# Nanobody edits at a helix and loop site on a mechanosensitive channel

The target is a small-conductance mechanosensitive channel from Alphaproteobacteria, and the sequence used here may represent a single domain of it. The site consists of a face formed by two helices and an adjoining loop, with several glutamates set among small nonpolar patches.

Target sequence: MIIPNGQAWGDVITNYSANPTRRVDFAFSIDYGDDIDKAMEVIRETLMADERVRPEPEIFMAVTAHGESSVDLTARVWVETGDYWAVYFAGLKNVKEAFDKNGISIPYPHRVNIAKKG

Starting nanobody (VHH) sequence: QVQLQESGGGLVQPGGSLRLSCAASGSISNIVKMGWYRQDPGKGRELVALIYARGRIYYAGSVKGRFTISRDNAKNTVYLEMSSLKPEDTAVYYCNALVKLETRYYRSFWGQGTQVTVSS

Predicted structure:
Amino acid sequence: MIIPNGQAWGDVITNYSANPTRRVDFAFSIDYGDDIDKAMEVIRETLMADERVRPEPEIFMAVTAHGESSVDLTARVWVETGDYWAVYFAGLKNVKEAFDKNGISIPYPHRVNIAKKG
Amino acid sequence: QVQLQESGGGLVQPGGSLRLSCAASGSISNIVKMGWYRQDPGKGRELVALIYARGRIYYAGSVKGRFTISRDNAKNTVYLEMSSLKPEDTAVYYCNALVKLETRYYRSFWGQGTQVTVSS
Repeated sequence: MIIPNGQAWGDVITNYSANPTRRVDFAFSIDYGDDIDKAMEVIRETLMADERVRPEPEIFMAVTAHGESSVDLTARVWVETGDYWAVYFAGLKNVKEAFDKNGISIPYPHRVNIAKKG
Repeated sequence: QVQLQESGGGLVQPGGSLRLSCAASGSISNIVKMGWYRQDPGKGRELVALIYARGRIYYAGSVKGRFTISRDNAKNTVYLEMSSLKPEDTAVYYCNALVKLETRYYRSFWGQGTQVTVSS
């Protein structure tokens, strides 16, 4: 039985016949000149402020060096399956805005990745 | 600036109950979520329960069915009703609040902690 996401009822006990949670993978790039620890903290706080992001498992983050002038960051969070796309698109937007607010430079937006995942 | 004041910790026998309180004050109009964490000496801090501003609640599996989190919006206070306490629940319990200070700018605030000891 498939129950539409977004119909969270406080008094309804439901049995999910498919995976009830799903991992959302984010990739971000920053300039080498940026403070990596600051960027990771900005990502963590921004993504974990979304109530659709499950508090456990804890967010996974890792740095992967890529290219001569950029650092690639990955973040993985868990959501209820029906919230997957909403969290993915909100996370991309919110983190970009949070980087702007916190003075973190993004060398090139990943517009193709957003479209391919949508 | 947000301050969190915890109370209600203490010594209790196995099977007993306690009620923890966490009163929030200061710039509290934009609290995103509040909740409780606990920590034994030499161990990592463990999430216990969260309540979000819009009312969504989360419990760690180890406490689900025994603990109840609630919020009194008029007092800006979050409660943790702990029942059927076990020696494994012995820990310092910390209140936490995530506050939205500006658009896309969040800060986490912590209380001082309150000791809960379930005697053996």

Residues are numbered sequentially along each chain, without an antibody numbering scheme. All structures and outcomes described here are computed predictions that have not been verified by experiment.

In the starting design, the binder's third complementarity-determining region (CDR3) lies against the helices, and CDR1 meets target Met48 and Ala49. CDR2 and the framework residue Leu47 cover the target loop from Glu51 to Glu56. Each step makes one edit to the running best and is compared with it.

## The helical face

In step 1, binding after Y105L is predicted to be on par with that of the starting design, which remains the running best. Binder Tyr105, in CDR3, only grazes target Asn102, and leucine does the same. In this arrangement the ring and hydroxyl appear to contribute little.

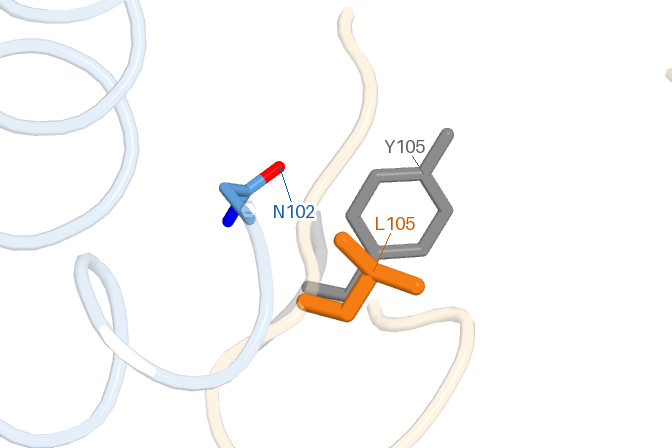
Y105L beside target Asn102, with the old side chain in gray, the new one in orange and the target residue in blue. Here and below, any dashes link polar atoms that lie close in one sampled model; some don't hold up in repeat predictions, and the text doesn't count them.

In step 2, the computed outcome of Y106P is a gain in binding, and the edit is carried forward. Binder Tyr106 rests on target Thr46 and Ala49; proline keeps both contacts and adds Glu45. The neighboring Tyr105 now lies against target Glu41 and Val42 and hydrogen bonds to Glu41.

Elsewhere, binder Glu102 loses its salt bridge to target Lys101, while binder Arg104 loses a hydrogen bond to target Asn94 but escapes the like charge of Lys93. Proline restricts the backbone and may settle CDR3 into a better fit along the helix bearing Glu41.

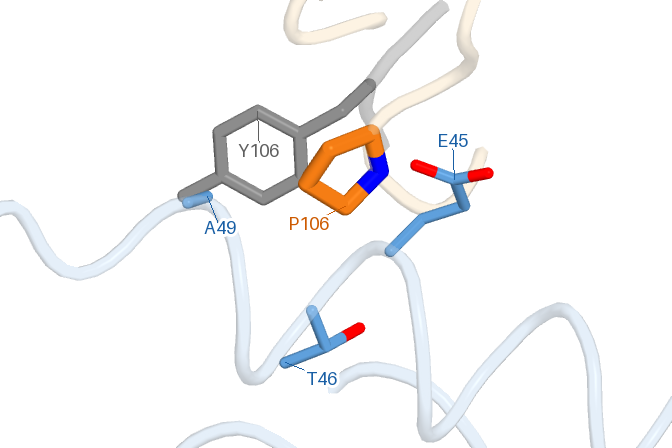
Y106P with target Glu45, Thr46 and Ala49.

If Y105L is made again, as in step 3, the binder is expected to bind far worse, so tyrosine stays. Tyr105 now contacts target Glu41, Val42, Glu45 and Asn102, whereas the leucine variant cannot be placed reliably on the target. Leucine lacks both the broad ring and the hydroxyl. An edit that is harmless in step 1 has become costly, probably because Y106P has drawn this position into the interface.

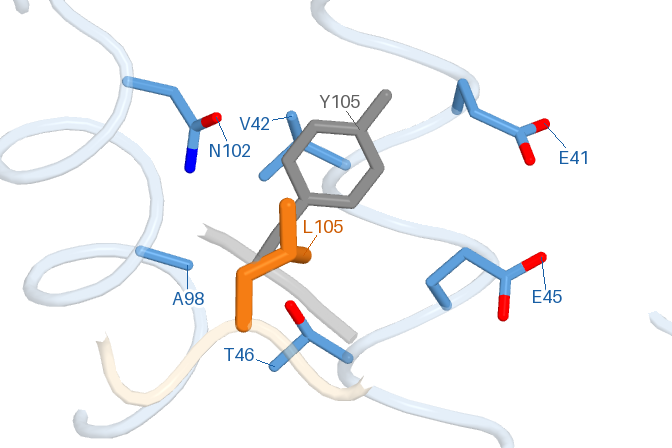
Y105L with target Glu41, Val42, Glu45, Thr46, Ala98 and Asn102.

With K100L in step 4, recognition of the target is predicted to deteriorate, and the edit is dropped. Neither lysine nor leucine at this CDR3 position makes a lasting target contact, but binder Ser108 loses its hydrogen bond to target Glu45. The cost may be indirect, arising from loop shape or from reduced positive charge near an acidic surface.

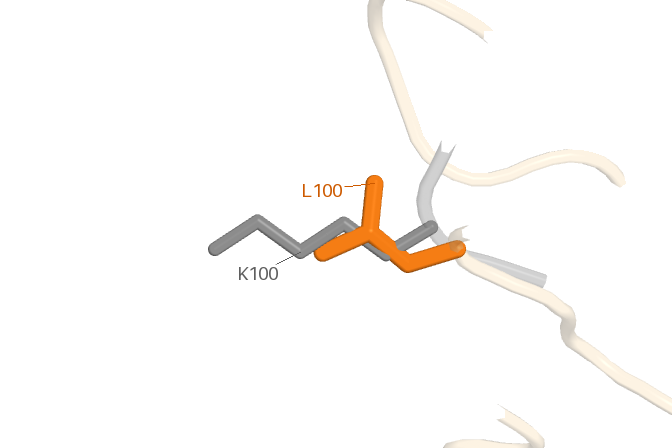
K100L, with no target residue near enough to be drawn.

Modelling V32I in step 5 suggests unchanged binding, and valine is retained. Both side chains sit against target Ala49 from CDR1. The extra carbon of isoleucine seems to fit, but it reaches no new partner.

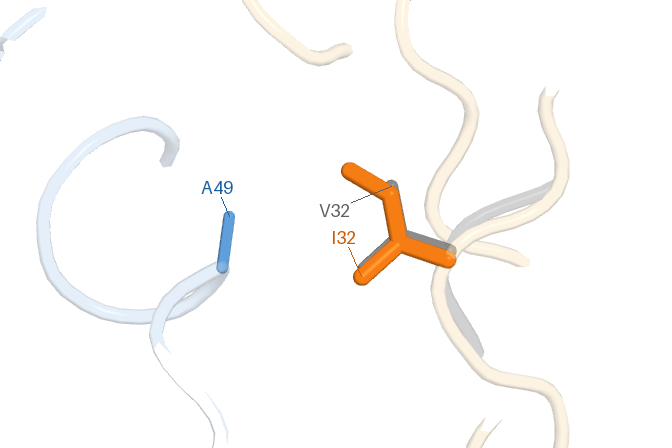
V32I with target Ala49.

In step 6, predicted binding after R107E is worse than that of the running best, so arginine stays. Binder Arg107, in CDR3, forms a salt bridge with target Glu41, while glutamate finds no stable partner. The reversal removes an attraction and probably adds repulsion from the acidic helix.

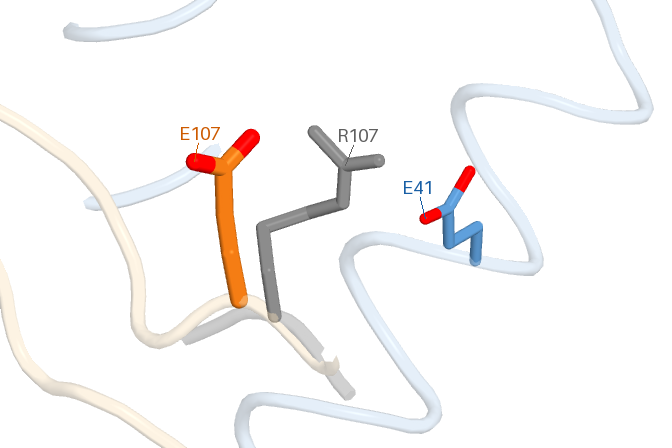
R107E with target Glu41.

In step 7, the modelled outcome of Y105M is a large loss of binding, and the edit is discarded. Methionine is flexible and hydrophobic, but it has neither tyrosine's flat ring to lay against the helices nor its hydroxyl for target Glu41. The variant has no dependable bound arrangement, so the separate contributions of these features remain unclear.

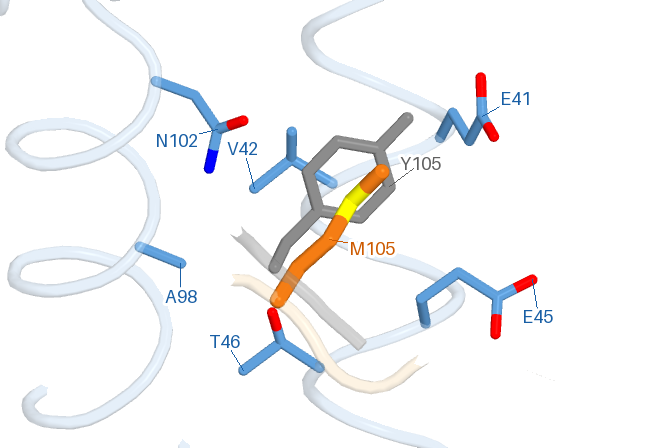
Y105M with target Glu41, Val42, Glu45, Thr46, Ala98 and Asn102.

When R104G is made in step 8, the binder is expected to bind better, and this design becomes the running best. Arginine by now only brushes target Lys101 and Asn102, as does glycine, and binder Leu98 loses contact with target Glu45. These contacts do not explain the gain. Glycine may ease the CDR3 backbone next to Tyr105, or it may help by removing a positive charge near Lys101.

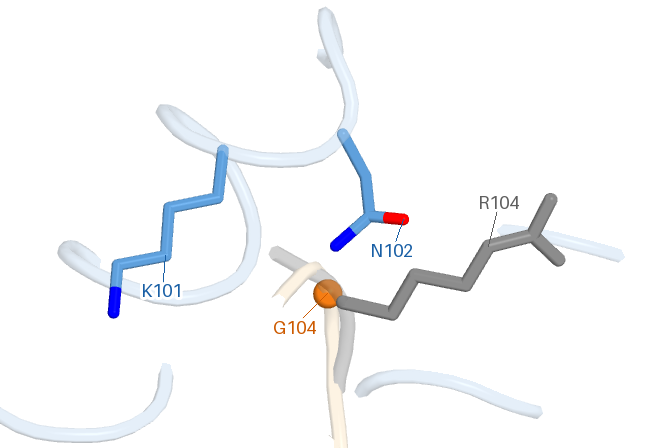
R104G with target Lys101 and Asn102.

With Y105L repeated in step 9, recognition is predicted to deteriorate sharply, and tyrosine is again kept. Tyr105 still hydrogen bonds to target Glu41 and touches both helices, and the leucine variant again has no trustworthy placement. The added freedom of Gly104 apparently does not let the loop compensate.

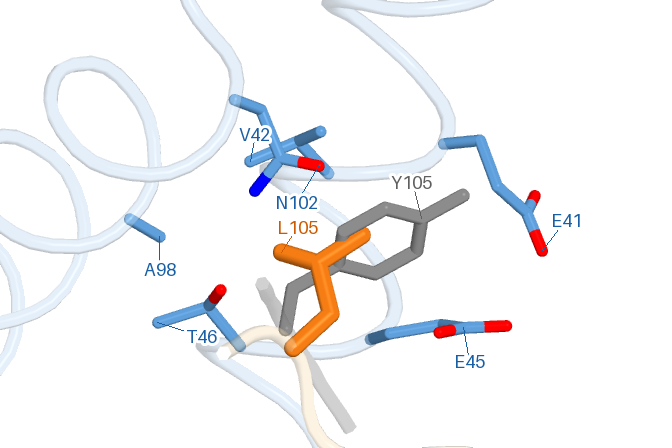
Y105L in the Gly104 design, with target Glu41, Val42, Glu45, Thr46, Ala98 and Asn102.

## CDR2 around target Glu51

Modelling R56E in step 10 suggests much poorer binding, and the edit is not kept. Binder Arg56 donates a hydrogen bond to the backbone of target Glu51. Glutamate cannot donate that bond and would bring negative charge near target Glu51 and Glu80. This explanation is tentative, because the variant's position on the target is uncertain.

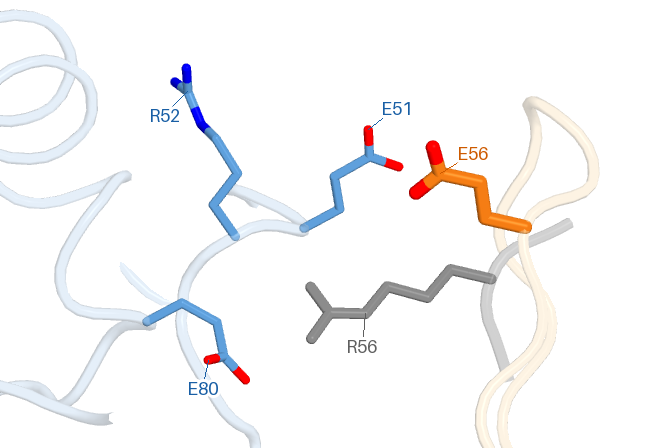
R56E with target Glu51, Arg52 and Glu80.

In step 11, computed binding after R54N is level with that of the running best, which stays in place. Binder Arg54 forms a salt bridge with target Glu51, and asparagine replaces it with a hydrogen bond. A neutral donor seems to serve as well as a positive charge here.

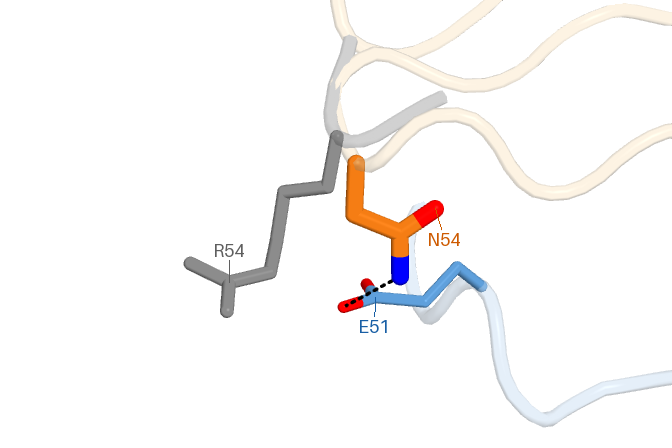
R54N with target Glu51.

In step 12, the predicted outcome of R54S is a gain in binding, and serine is carried forward. It too exchanges the salt bridge for a hydrogen bond to target Glu51. Since asparagine does so without benefit, the bond alone does not account for the gain. Serine's short side chain may fit the space more easily and lose less freedom on contact.

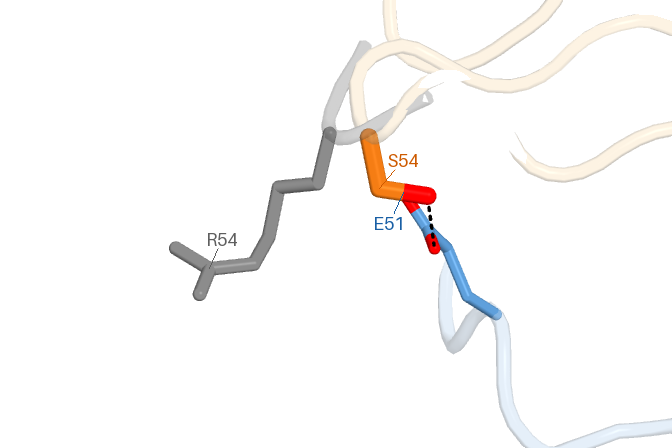
R54S with target Glu51.

If Y52L is made, as in step 13, the binder is expected to bind worse, so Tyr52 remains. Both residues lie against target Glu51, but their neighbors rearrange. Binder Ala53 gains a backbone hydrogen bond to Glu51, while binder Arg56 loses its bond to the Glu51 backbone, pairs with target Glu80 and approaches the like charge of target Arg54. The aromatic ring may hold CDR2 in a more favorable arrangement, whose loss the new bonds do not offset.

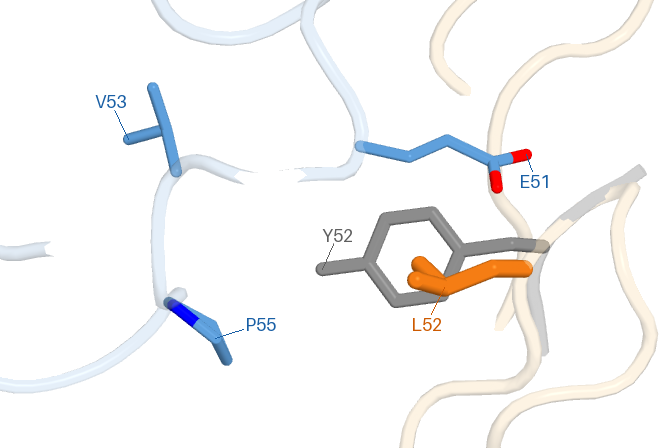
Y52L with target Glu51, Val53 and Pro55.

## CDR3 around target Glu45 and Ala49

With L98P in step 14, recognition is predicted to weaken, and leucine is retained. Binder Leu98 rests on target Ala49; proline does not maintain this contact, and binder Pro106 also loses touch with target Thr46. Proline's shorter reach and constrained backbone probably disturb the base of CDR3, even though the same residue suits position 106.

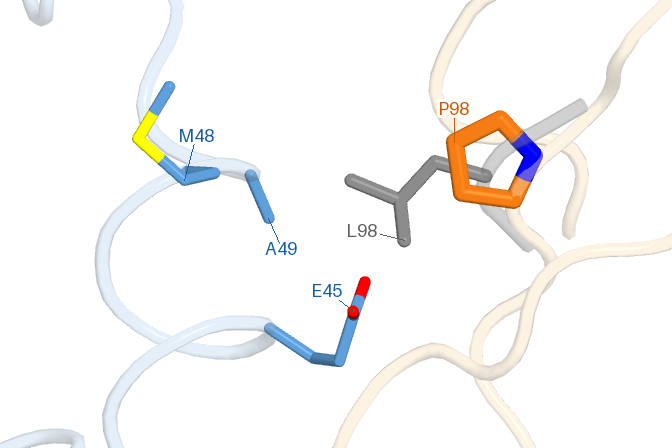
L98P with target Glu45, Met48 and Ala49.

Modelling P106T in step 15 suggests essentially unchanged binding, and proline stays. Pro106 covers target Glu45, Thr46 and Ala49, whereas threonine only skims Glu45. Binder Tyr105 leaves target Glu41 and Val42 to lie against Lys101 and hydrogen bond to its backbone, and binder Leu98 regains target Glu45. The new contacts appear to balance the lost ones, which implies that Tyr105 has more than one useful set of partners.

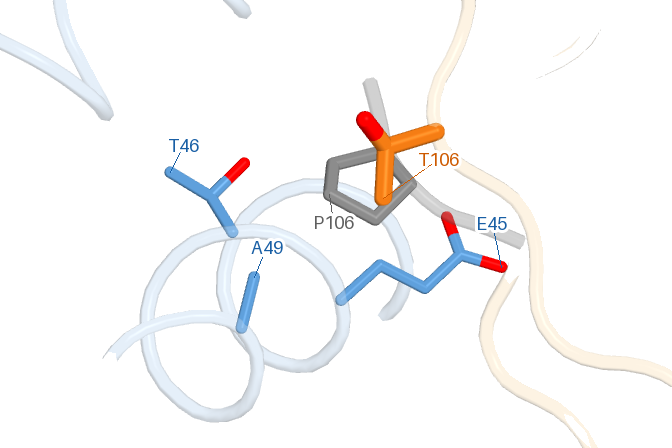
P106T with target Glu45, Thr46 and Ala49.

## The target loop from Glu51 to Glu56

In step 16, predicted binding after A53S matches that of the running best, and the edit is not adopted. Binder Ala53, in CDR2, has no persistent target contact, and serine only just reaches target Glu51. Its hydroxyl gains no hydrogen bond to the target, unlike that of the adjacent Ser54.

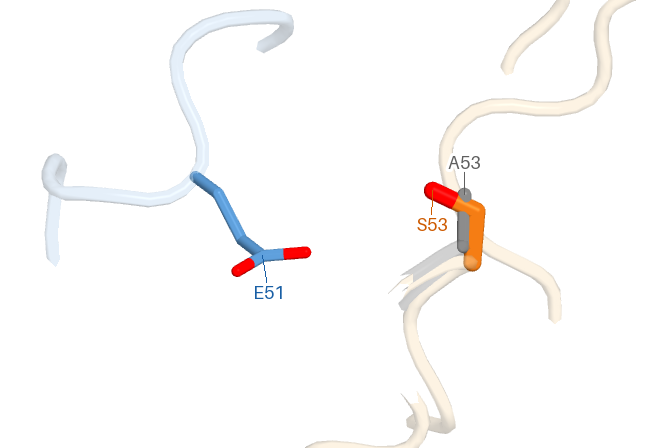
A53S with target Glu51.

In step 17, the computed outcome of S54Y is a large loss of binding, so serine remains. Tyrosine presses against target Glu51 without making serine's hydrogen bond. Size alone is an unlikely cause, since the long arginine is tolerated. More plausibly, the rigid ring holds its hydroxyl out of position and covers a carboxylate that needs a polar partner.

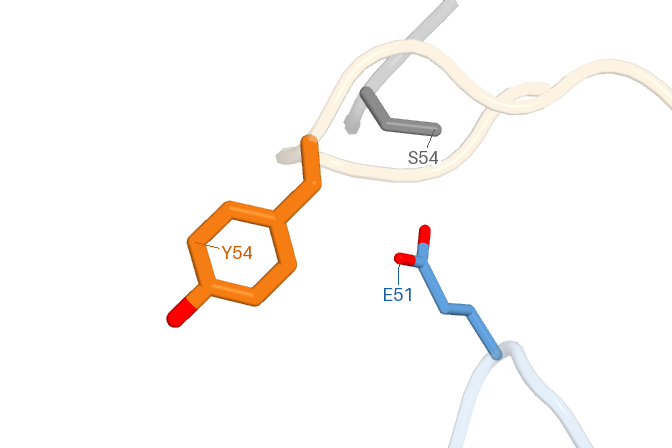
S54Y with target Glu51.

With Y58W in step 18, recognition is expected to continue unaltered, and tyrosine is kept. Both rings lie over target Pro55 and Glu56. Tryptophan gives up the hydrogen bond to Glu56, and binder Leu47 also loses contact with that residue. The larger aromatic surface may make up the difference.

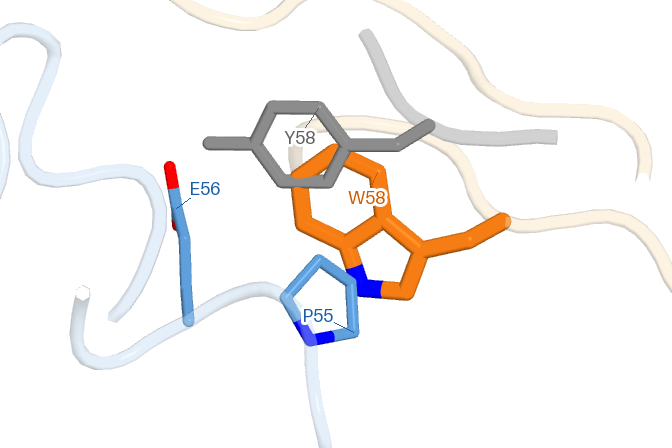
Y58W with target Pro55 and Glu56.

## The whole interface

The overall best design carries Y106P, R104G and R54S. It is predicted to bind far better than the starting design, although confidence in its modelled interface is only moderate.

Final sequence: QVQLQESGGGLVQPGGSLRLSCAASGSISNIVKMGWYRQDPGKGRELVALIYASGRIYYAGSVKGRFTISRDNAKNTVYLEMSSLKPEDTAVYYCNALVKLETGYPRSFWGQGTQVTVSS

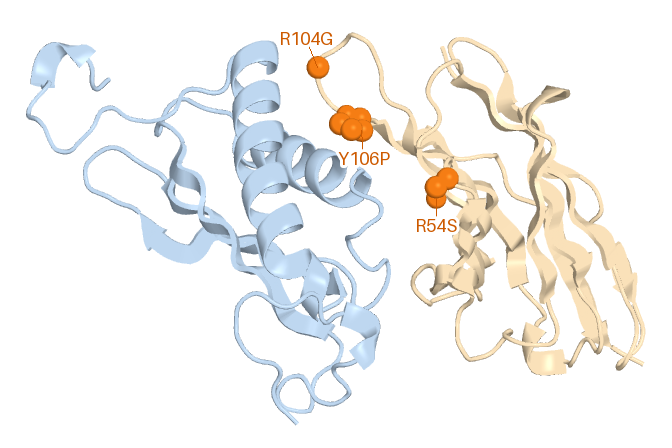
The final complex, with the target in pale blue, the binder in pale orange and the side chains that differ from the start as orange spheres.

On the helical face, the predictions favor tyrosine at binder position 105, where it can combine broad packing with a hydrogen bond. It is best accompanied by glycine at 104 and proline at 106, with threonine a comparable alternative to the proline. Binder Arg107 and Ser108 supply polar partners for target Glu41 and Glu45, while Leu98 and a valine or isoleucine at 32 cover target Ala49.

Along the target loop, the predictions favor surrounding Glu51 with a small hydrogen bond donor at binder position 54, tyrosine at 52 and arginine at 56. Target Pro55 suits an aromatic residue at 58, alongside binder Leu47 and Leu50. Those leucines are untested, as is binder Lys33, which hydrogen bonds to the backbone of target Met48.

The predictions disfavor glutamate at binder positions 56 and 107, both of which face acidic parts of the target. They also weigh against tyrosine at 54, proline at 98, leucine at 52 or 100, and leucine or methionine at 105 once that position is engaged with the helices.